# Designing a minibinder for a bacterial Sel1 repeat protein

Target, a bacterial Sel1 repeat family protein (possibly one domain of it): MNLSESEIMDLNSGLKALEDKHFARAAQLLSPLAEKGEPEAQHRMAVMYQNGLGIHRNETAAALWMKMSADQGYELAWHGMGFMFMEGEGVEKNAQEAIKWFTKGIDAGLIGSMTTLAMMYKEGNGVEKNPEEAERLLKLAGF

Starting binder, 85 residues: MREEDEDRRERRGEDEEELREEIEDLRKQLRQLDRIFFELEAARRKKGSSSENKEELKIVIMMYKAKRKKLRNLIKKPKKKAKKR

Modelled complex:
Amino acid sequence: MNLSESEIMDLNSGLKALEDKHFARAAQLLSPLAEKGEPEAQHRMAVMYQNGLGIHRNETAAALWMKMSADQGYELAWHGMGFMFMEGEGVEKNAQEAIKWFTKGIDAGLIGSMTTLAMMYKEGNGVEKNPEEAERLLKLAGF
Amino acid sequence: MREEDEDRRERRGEDEEELREEIEDLRKQLRQLDRIFFELEAARRKKGSSSENKEELKIVIMMYKAKRKKLRNLIKKPKKKAKKR
Repeated sequence: MNLSESEIMDLNSGLKALEDKHFARAAQLLSPLAEKGEPEAQHRMAVMYQNGLGIHRNETAAALWMKMSADQGYELAWHGMGFMFMEGEGVEKNAQEAIKWFTKGIDAGLIGSMTTLAMMYKEGNGVEKNPEEAERLLKLAGF
Repeated sequence: MREEDEDRRERRGEDEEELREEIEDLRKQLRQLDRIFFELEAARRKKGSSSENKEELKIVIMMYKAKRKKLRNLIKKPKKKAKKR
């Protein structure tokens, strides 16, 4: 992905706007970049749709943007896909898909993927309860 | 007799609406905590590893676990049949 200098500035400004909770401005700056295929902008648009930040909440749009970001290897979106399949947000609930995506996050060192998957095994959320695997994942996360 | 059934239905309807609202509020809180989670992860990766970020992450994880447990208990909570008065 080759962004112009102005597009790089728009990306940085959009990310800053989101951090500052200026959600309408963040959507204005990030949406064109997400449509162009910028994976960080795609992830942020997914989060904004997921939470209704500056735009009307839309689970279907959130899942689509998250998947596009995840397919490009944006690691935080791997966790995002795992969360969406675990909860059935914008996709049909599917524990096996959630495990596959969380495992990608785990391999990338995402502590949230480790602890969330641990909770799935502890609770038996779409999988058979497995407290040994849950404990292994919690230790891996540093707990 | 018919009044008693209507009172139980009305009370049960109010209880179910309160439960539905509580569940939706918890789901919203879980999404918010997951968002904070990715923000901390993104900051950690940008600045490199930091013990302060790990402690904040542990706090958010503990909050998430507690709210997840509460949600699970609410979803699995049976309706009270013994409270027929």

Two binder helices lie across a mostly helical site. Helix 1 runs from the target's Glu87 and Glu89, past His79 and Phe83, toward Glu75 and Leu110. Helix 2 meets the target's Ile111, Met119, Glu123 and Phe143.

Structures here are predicted, and each reported effect rests on a computed assessment of the interface rather than a measurement. Every swap is in the binder, and each design is built on and compared with the current lead, initially the starting sequence.

## Design 1: p.Arg31Lys, p.Glu41Asp, p.Arg44Lys

In helix 1, Arg31 forms a salt bridge with target Glu89, Glu41 hydrogen-bonds to the backbone of target Ile111, and Arg44 rests against that isoleucine. Predicted affinity decreases sharply, and the complex cannot be modelled reliably. All three swaps preserve charge but shorten the side chain, so reach or shape may matter.

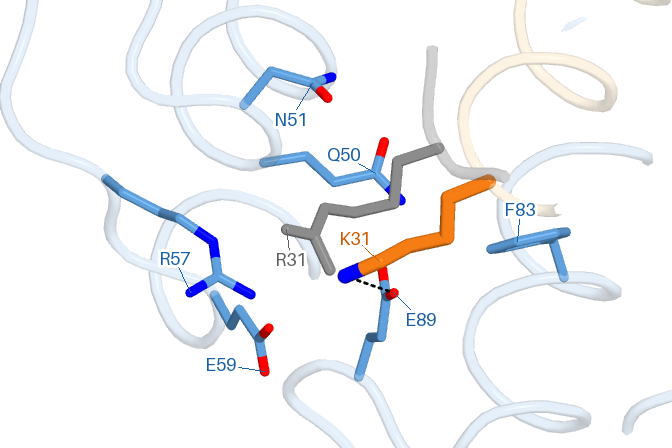
The p.Arg31Lys swap near target Gln50, Arg57, Phe83 and Glu89, with the old side chain gray, the new one orange and target residues blue. In every panel, a dashed line is a polar contact in that particular model; a bond that most other predictions lack is treated as absent in the text.

## Design 2: p.Arg31Asn, p.Phe37Gln, p.Ala42Tyr

Besides its salt bridge, Arg31 lies against target Gln50, Arg57 and Phe83. Phe37 and Ala42 only graze target Thr115 and Leu76, respectively. The result is a large predicted loss, with no dependable binding geometry. Neutral asparagine cannot form the salt bridge, though the other swaps may contribute.

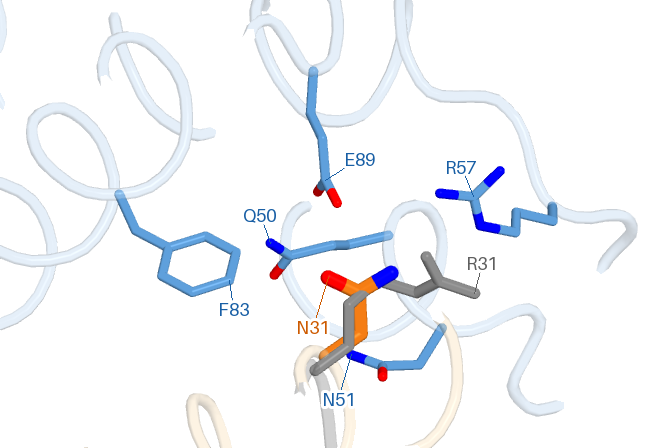
The p.Arg31Asn swap, overlaid on the earlier pose, near target Gln50, Phe83 and Glu89.

## Design 3: p.Arg31Lys

Here the arginine facing target Glu89 is swapped alone. Predicted affinity is much lower, and the binder's placement is uncertain. Positive charge is evidently not enough: arginine's flat guanidinium group probably combines hydrogen bonding and packing in a way lysine cannot.

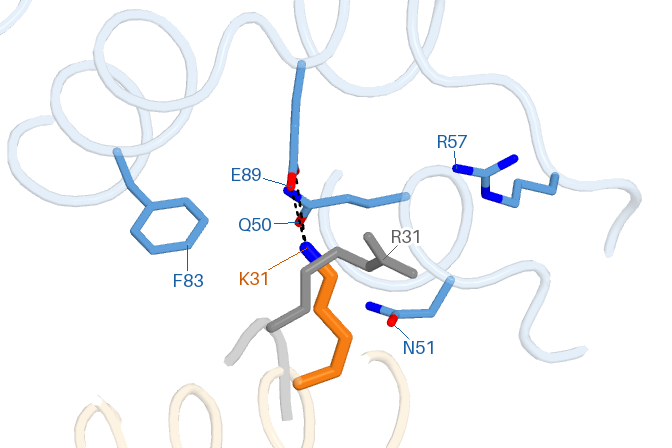
The p.Arg31Lys swap near target Arg57, Phe83 and Glu89.

## Design 4: p.Arg31Tyr, p.Asp34Met

Arg31 and Asp34, one turn apart, both touch target Phe83, and Asp34 hydrogen-bonds to target His79. The pair of swaps is predicted to be very harmful, leaving no trustworthy model. Extra hydrophobic surface seems a poor substitute for these polar interactions.

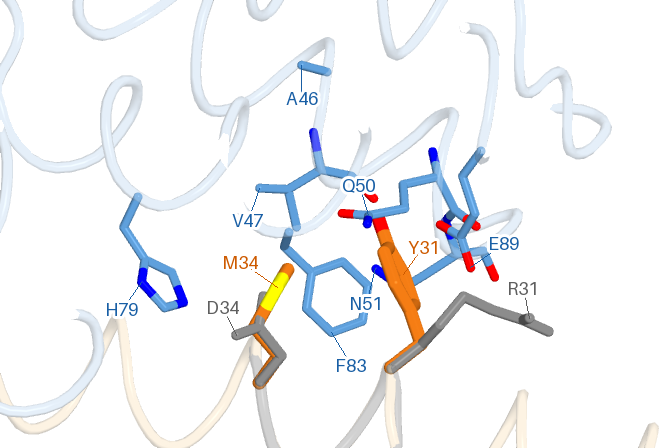
The p.Arg31Tyr and p.Asp34Met swaps, overlaid on the earlier pose, near target His79, Phe83 and Glu89.

## Design 5: p.Arg45Lys, p.Arg68Ala, p.Arg72Lys

Arg45 pairs with target Glu75 and hydrogen-bonds to the backbone of target Ala108. In helix 2, Arg68 bridges target Glu87 and Glu123, while Arg72 leans on the latter. Predicted affinity decreases, and the pose is unreliable. Alanine cannot make Arg68's salt bridges, a plausible but untested cause.

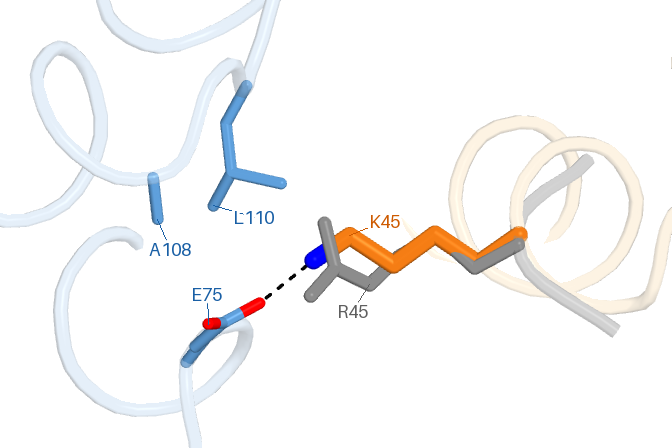
The p.Arg45Lys swap beside target Glu75, Ala108 and Leu110.

## Design 6: p.Arg31His, p.Asp34Met, p.Arg45Lys

The original residues engage target Glu89, His79 and Glu75, respectively. A large predicted loss follows, without a credible pose. Replacing Arg31 could suffice to explain it, since histidine is shorter and mostly uncharged.

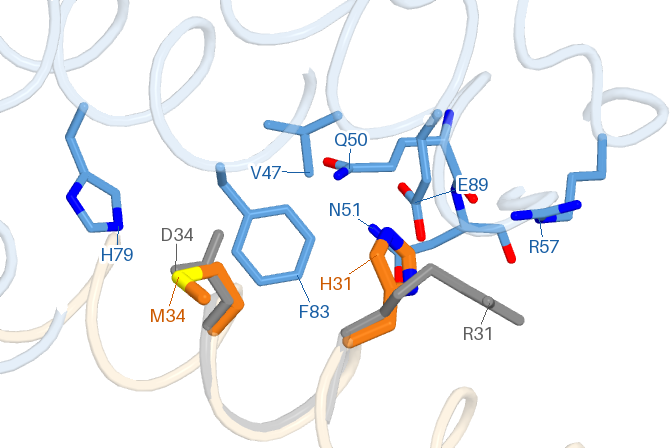
The p.Arg31His and p.Asp34Met swaps, overlaid on the earlier pose, near target His79, Phe83 and Glu89.

## Design 7: p.Gln32Asp, p.Glu41Arg, p.Leu57Arg

Gln32 brushes target Asn51. Glu41 sits against target Leu76 and Leu110, and both it and binder Leu57 contact target Ile111. Predicted affinity is far lower, with no clear placement. Two long, positive side chains may be hard to accommodate around this greasy patch.

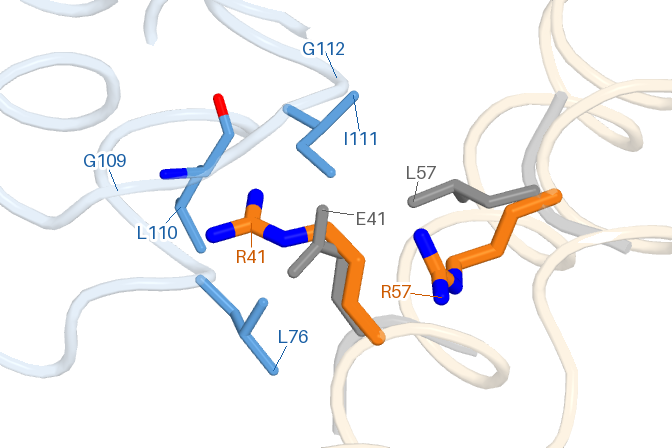
The p.Glu41Arg and p.Leu57Arg swaps, overlaid on the earlier pose, around target Leu110 and Ile111.

## Design 8: p.Arg72Asn

Arg72, in helix 2, rests against target Glu123 without forming a salt bridge. Predicted affinity increases, making this the current lead. Asn72 hydrogen-bonds to that glutamate, suggesting that a short amide fits the spacing better than a long, charged side chain.

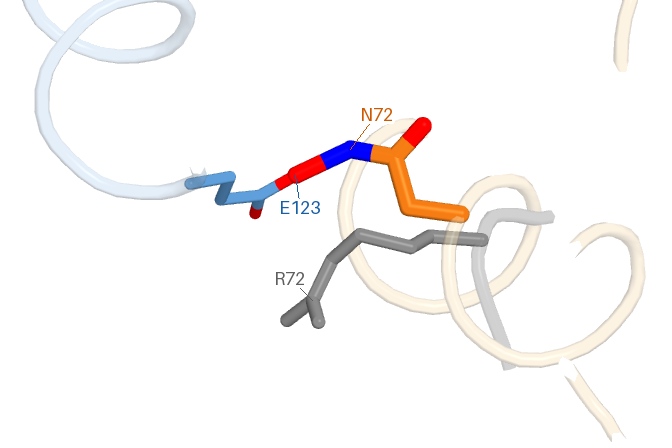
The p.Arg72Asn swap beside target Glu123.

## Design 9: p.Phe38Arg, p.Lys46Met

In helix 1, Phe38 covers target His43, Arg44 and Val47, while Lys46 has no consistent partner. Predicted affinity is essentially unchanged, so the current lead stays. Arg38 hydrogen-bonds to target Gln50 and touches target His79, perhaps compensating for the lost aromatic packing. Met46 makes no lasting contact.

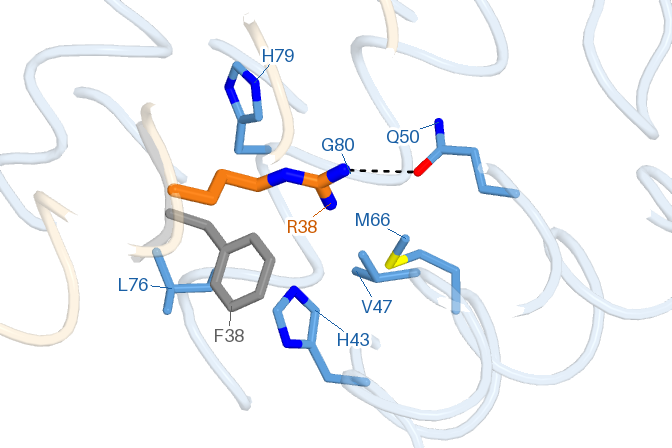
The p.Phe38Arg swap among target His43, Val47, Gln50 and His79.

## Design 10: p.Glu41Val, p.Arg68Tyr, p.Lys76His

Glu41 touches target Leu76 and Leu110. Arg68 now pairs with target Glu87 and lies along Met119, while loop residue Lys76 grazes target Glu123. The combination is predicted to be very harmful and yields no reliable complex. Losing Arg68's salt bridge or Glu41's reach could be responsible.

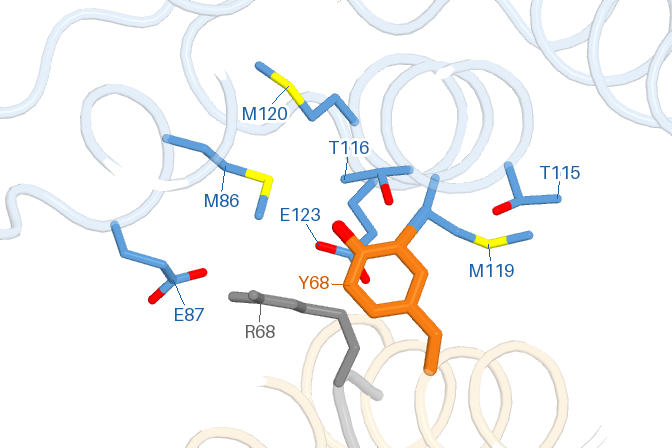
The p.Arg68Tyr swap near target Glu87, Met119 and Glu123.

## Design 11: p.Glu41Asn, p.Lys46Gly, p.Arg68Ala

Glu41 lies by target Leu76 and Leu110, Lys46 is unpartnered, and Arg68 pairs with target Glu87. Predicted affinity decreases steeply, and the pose is again uncertain. The same two interface positions are implicated, although glycine could also loosen helix 1.

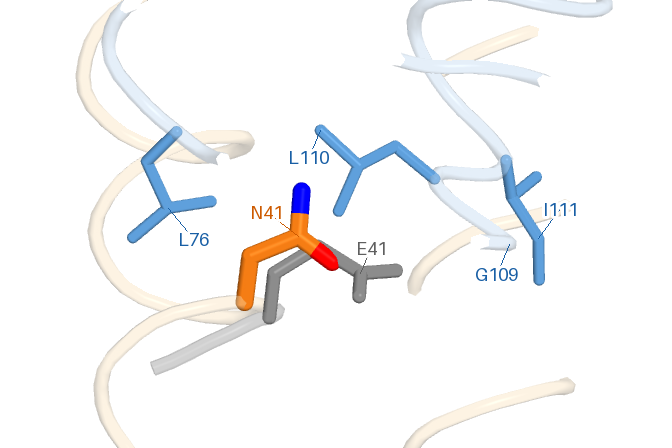
The p.Glu41Asn swap, overlaid on the earlier pose, near target Leu76, Leu110 and Ile111.

## Design 12: p.Arg27Lys, p.Phe38Thr

Arg27, in helix 1, forms a salt bridge with target Glu87, and Phe38 lies over target His43, Arg44 and Val47. This brings a large predicted gain, and both swaps enter the current lead.

Lys27 has no steady partner, so that salt bridge appears dispensable. Thr38 touches target Leu76. Elsewhere, Phe37 meets target Ile111, and Lys76 hydrogen-bonds to the backbone of target Glu123. A smaller residue at 38 may let the binder settle more closely, but neither swap is tested alone.

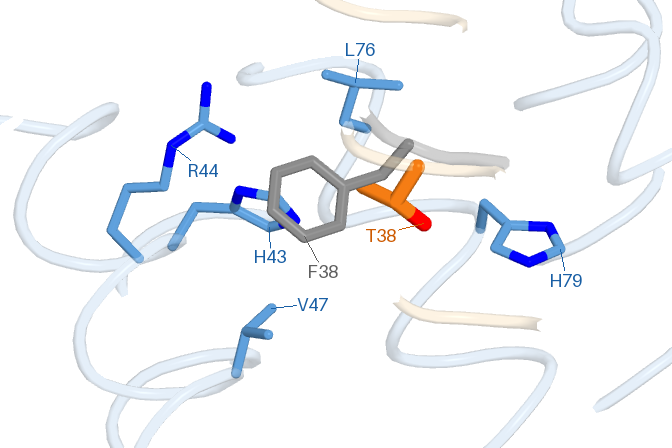
The p.Phe38Thr swap among target His43, Arg44, Val47 and Leu76.

## Design 13: p.Phe37Gln, p.Lys69Ser, p.Lys76Arg

Phe37 rests on target Ile111 and Gly112. Lys69, in helix 2, touches target Glu123, and Lys76 hydrogen-bonds to the target backbone at Glu123 and Gly124. Predicted affinity is higher, and all three swaps join the current lead.

Gln37 keeps the Gly112 contact, while Ser69 only brushes the target. Arg76 forms a salt bridge with target Glu123, despite nearby target Lys129. That pairing may help, though the credit cannot be divided.

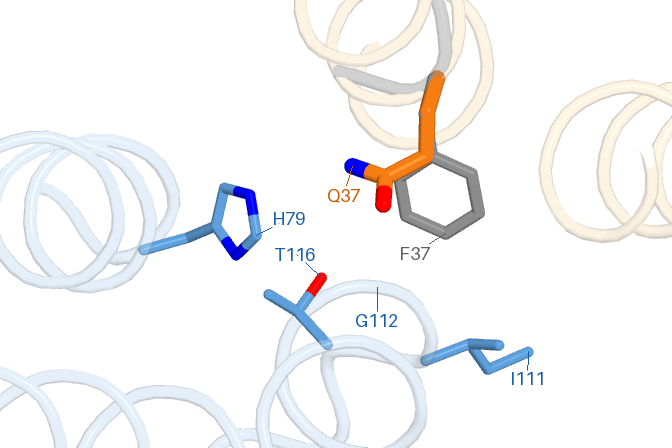
The p.Phe37Gln swap near target Ile111 and Gly112.

## Design 14: p.Ile61Leu, p.Asn72His

In helix 2, Ile61 sits against target Thr115 and Phe143, and Asn72 now simply touches target Glu123. The swaps are predicted to be harmless but offer no clear gain, so neither is kept. Leu61 additionally reaches target Ile111 and Gly112, and His72 stays against the glutamate. Meanwhile Glu41 loses its hold on target Ile111, so the changes may cancel.

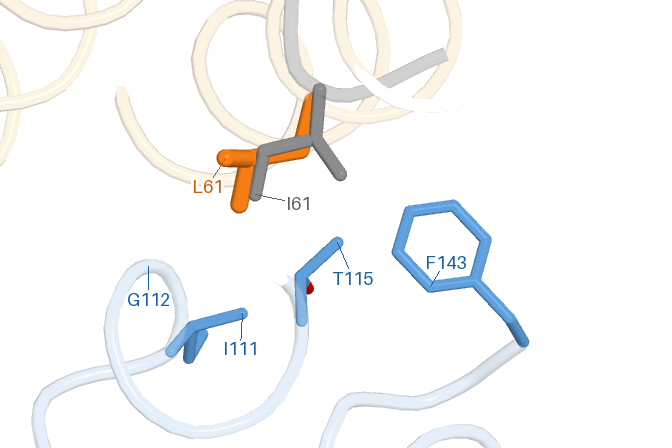
The p.Ile61Leu swap among target Ile111, Gly112, Thr115 and Phe143.

## Design 15: p.Leu30Thr, p.Ser49Val

Leu30, in helix 1, just reaches target Phe83, and loop residue Ser49 has no regular partner. Predicted affinity is much lower. The binder adopts a different pose, with neither new residue steadily touching the target. Contacts do not explain this; the beta-branched side chains might disturb the binder's own shape.

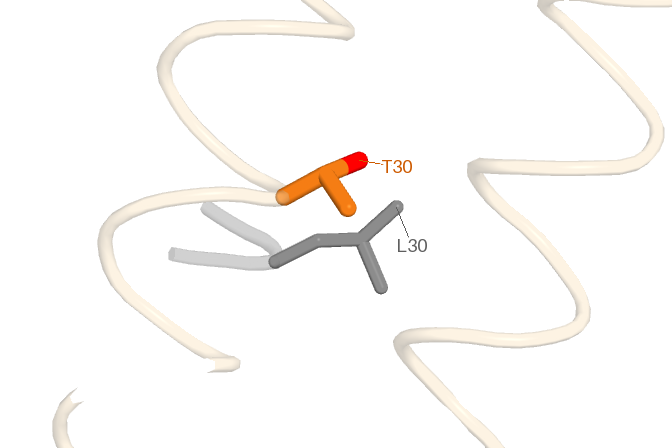
The p.Leu30Thr swap, with the old binder overlaid on the new pose and no target residue close enough to draw.

## Design 16: p.Asp34Tyr, p.Lys58Tyr

Asp34 hydrogen-bonds to target His79, and Lys58, in helix 2, lies against target Phe143. The outcome is a large predicted loss. Tyr58 retains its neighbor, while Tyr34 touches target Gln50, His79, Gly80 and Phe83 but lacks the hydrogen bond. Arg31 also leaves target Phe83, suggesting that the ring crowds this region.

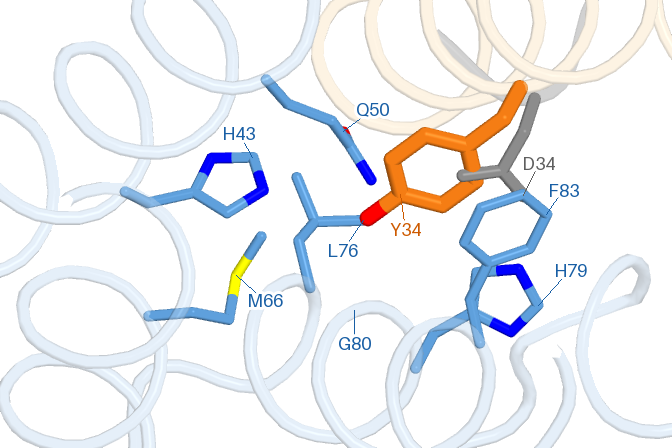
The p.Asp34Tyr swap among target Gln50, His79, Gly80 and Phe83.

## Design 17: p.Asp34Tyr, p.Ala66Glu, p.Asn72Phe

Asp34 engages target His79 and Phe83, Ala66 in helix 2 has no stable contact, and Asn72 touches target Glu123. Predicted affinity decreases greatly, and no convincing pose emerges. Tyr34 is again suspect, though phenylalanine may also be a poor neighbor for the glutamate.

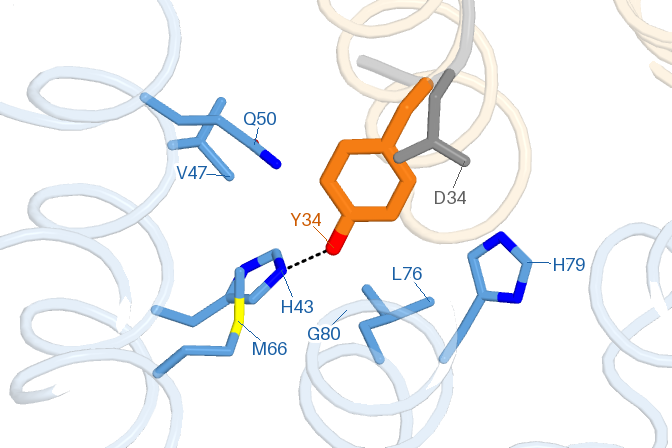
The p.Asp34Tyr swap near target Gln50, His79 and Gly80.

## Design 18: p.Asp34Tyr, p.Leu57Phe

Asp34 holds its hydrogen bond to target His79, and Leu57 rests on target Ile111. Together the swaps are predicted to be very harmful. Phe57 keeps its contact, but Tyr34 again trades the hydrogen bond for broader packing, and Ile61 leaves target Phe143. Large predicted losses with different companion swaps point toward Tyr34, without isolating it.

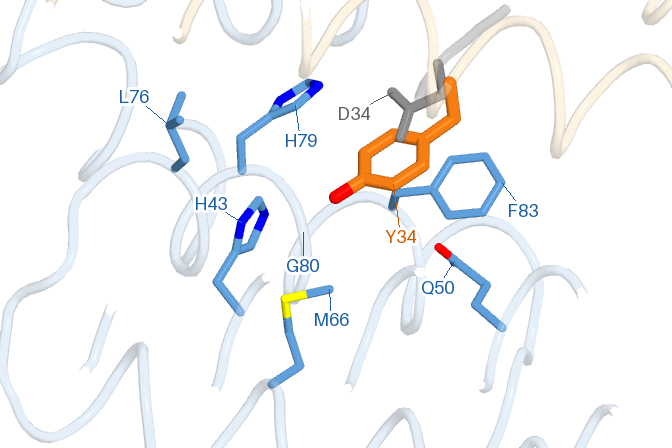
The p.Asp34Tyr swap near target His79, Gly80 and Phe83.

## The resulting binder

Design 13 is the best overall, carrying p.Arg27Lys, p.Phe37Gln, p.Phe38Thr, p.Lys69Ser, p.Arg72Asn and p.Lys76Arg. Its predicted affinity is far higher than at the start, and its interface is modelled with confidence.

Its sequence: MREEDEDRRERRGEDEEELREEIEDLKKQLRQLDRIQTELEAARRKKGSSSENKEELKIVIMMYKAKRSKLNNLIRKPKKKAKKR

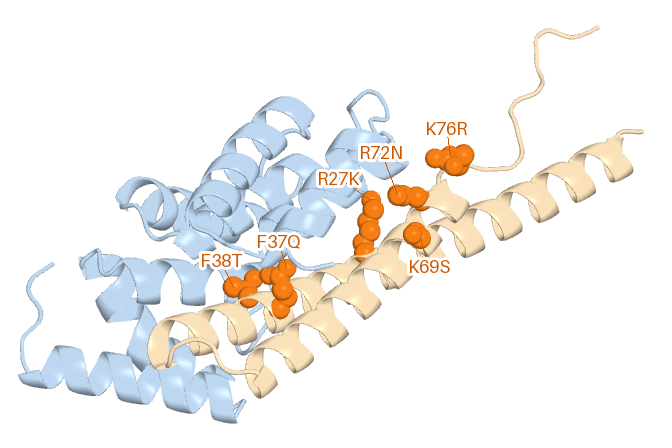
The whole complex, with the target pale blue, the binder pale orange and side chains that differ from the start as orange spheres.

## What this target wants

The predictions favor arginine at binder position 31, facing target Glu89, where even lysine gives a large predicted loss. With less direct evidence, they favor Asp34 against target His79, Glu41 along the target backbone at Ile111 and Gly112, and Arg45 and Arg68 opposite target Glu75 and Glu87.

On helix 2, binder Leu57 and an aliphatic residue at 61 suit the patch around target Ile111 and Phe143. Near target Glu123, the models favor asparagine over arginine at 72 and accommodate arginine at 76. The best design also has smaller, polar residues in place of phenylalanine at 37 and 38.

The predictions argue against replacing Arg31, putting bulky residues at 34, or assuming that a swap is safe because it preserves charge or lies at the edge of the interface.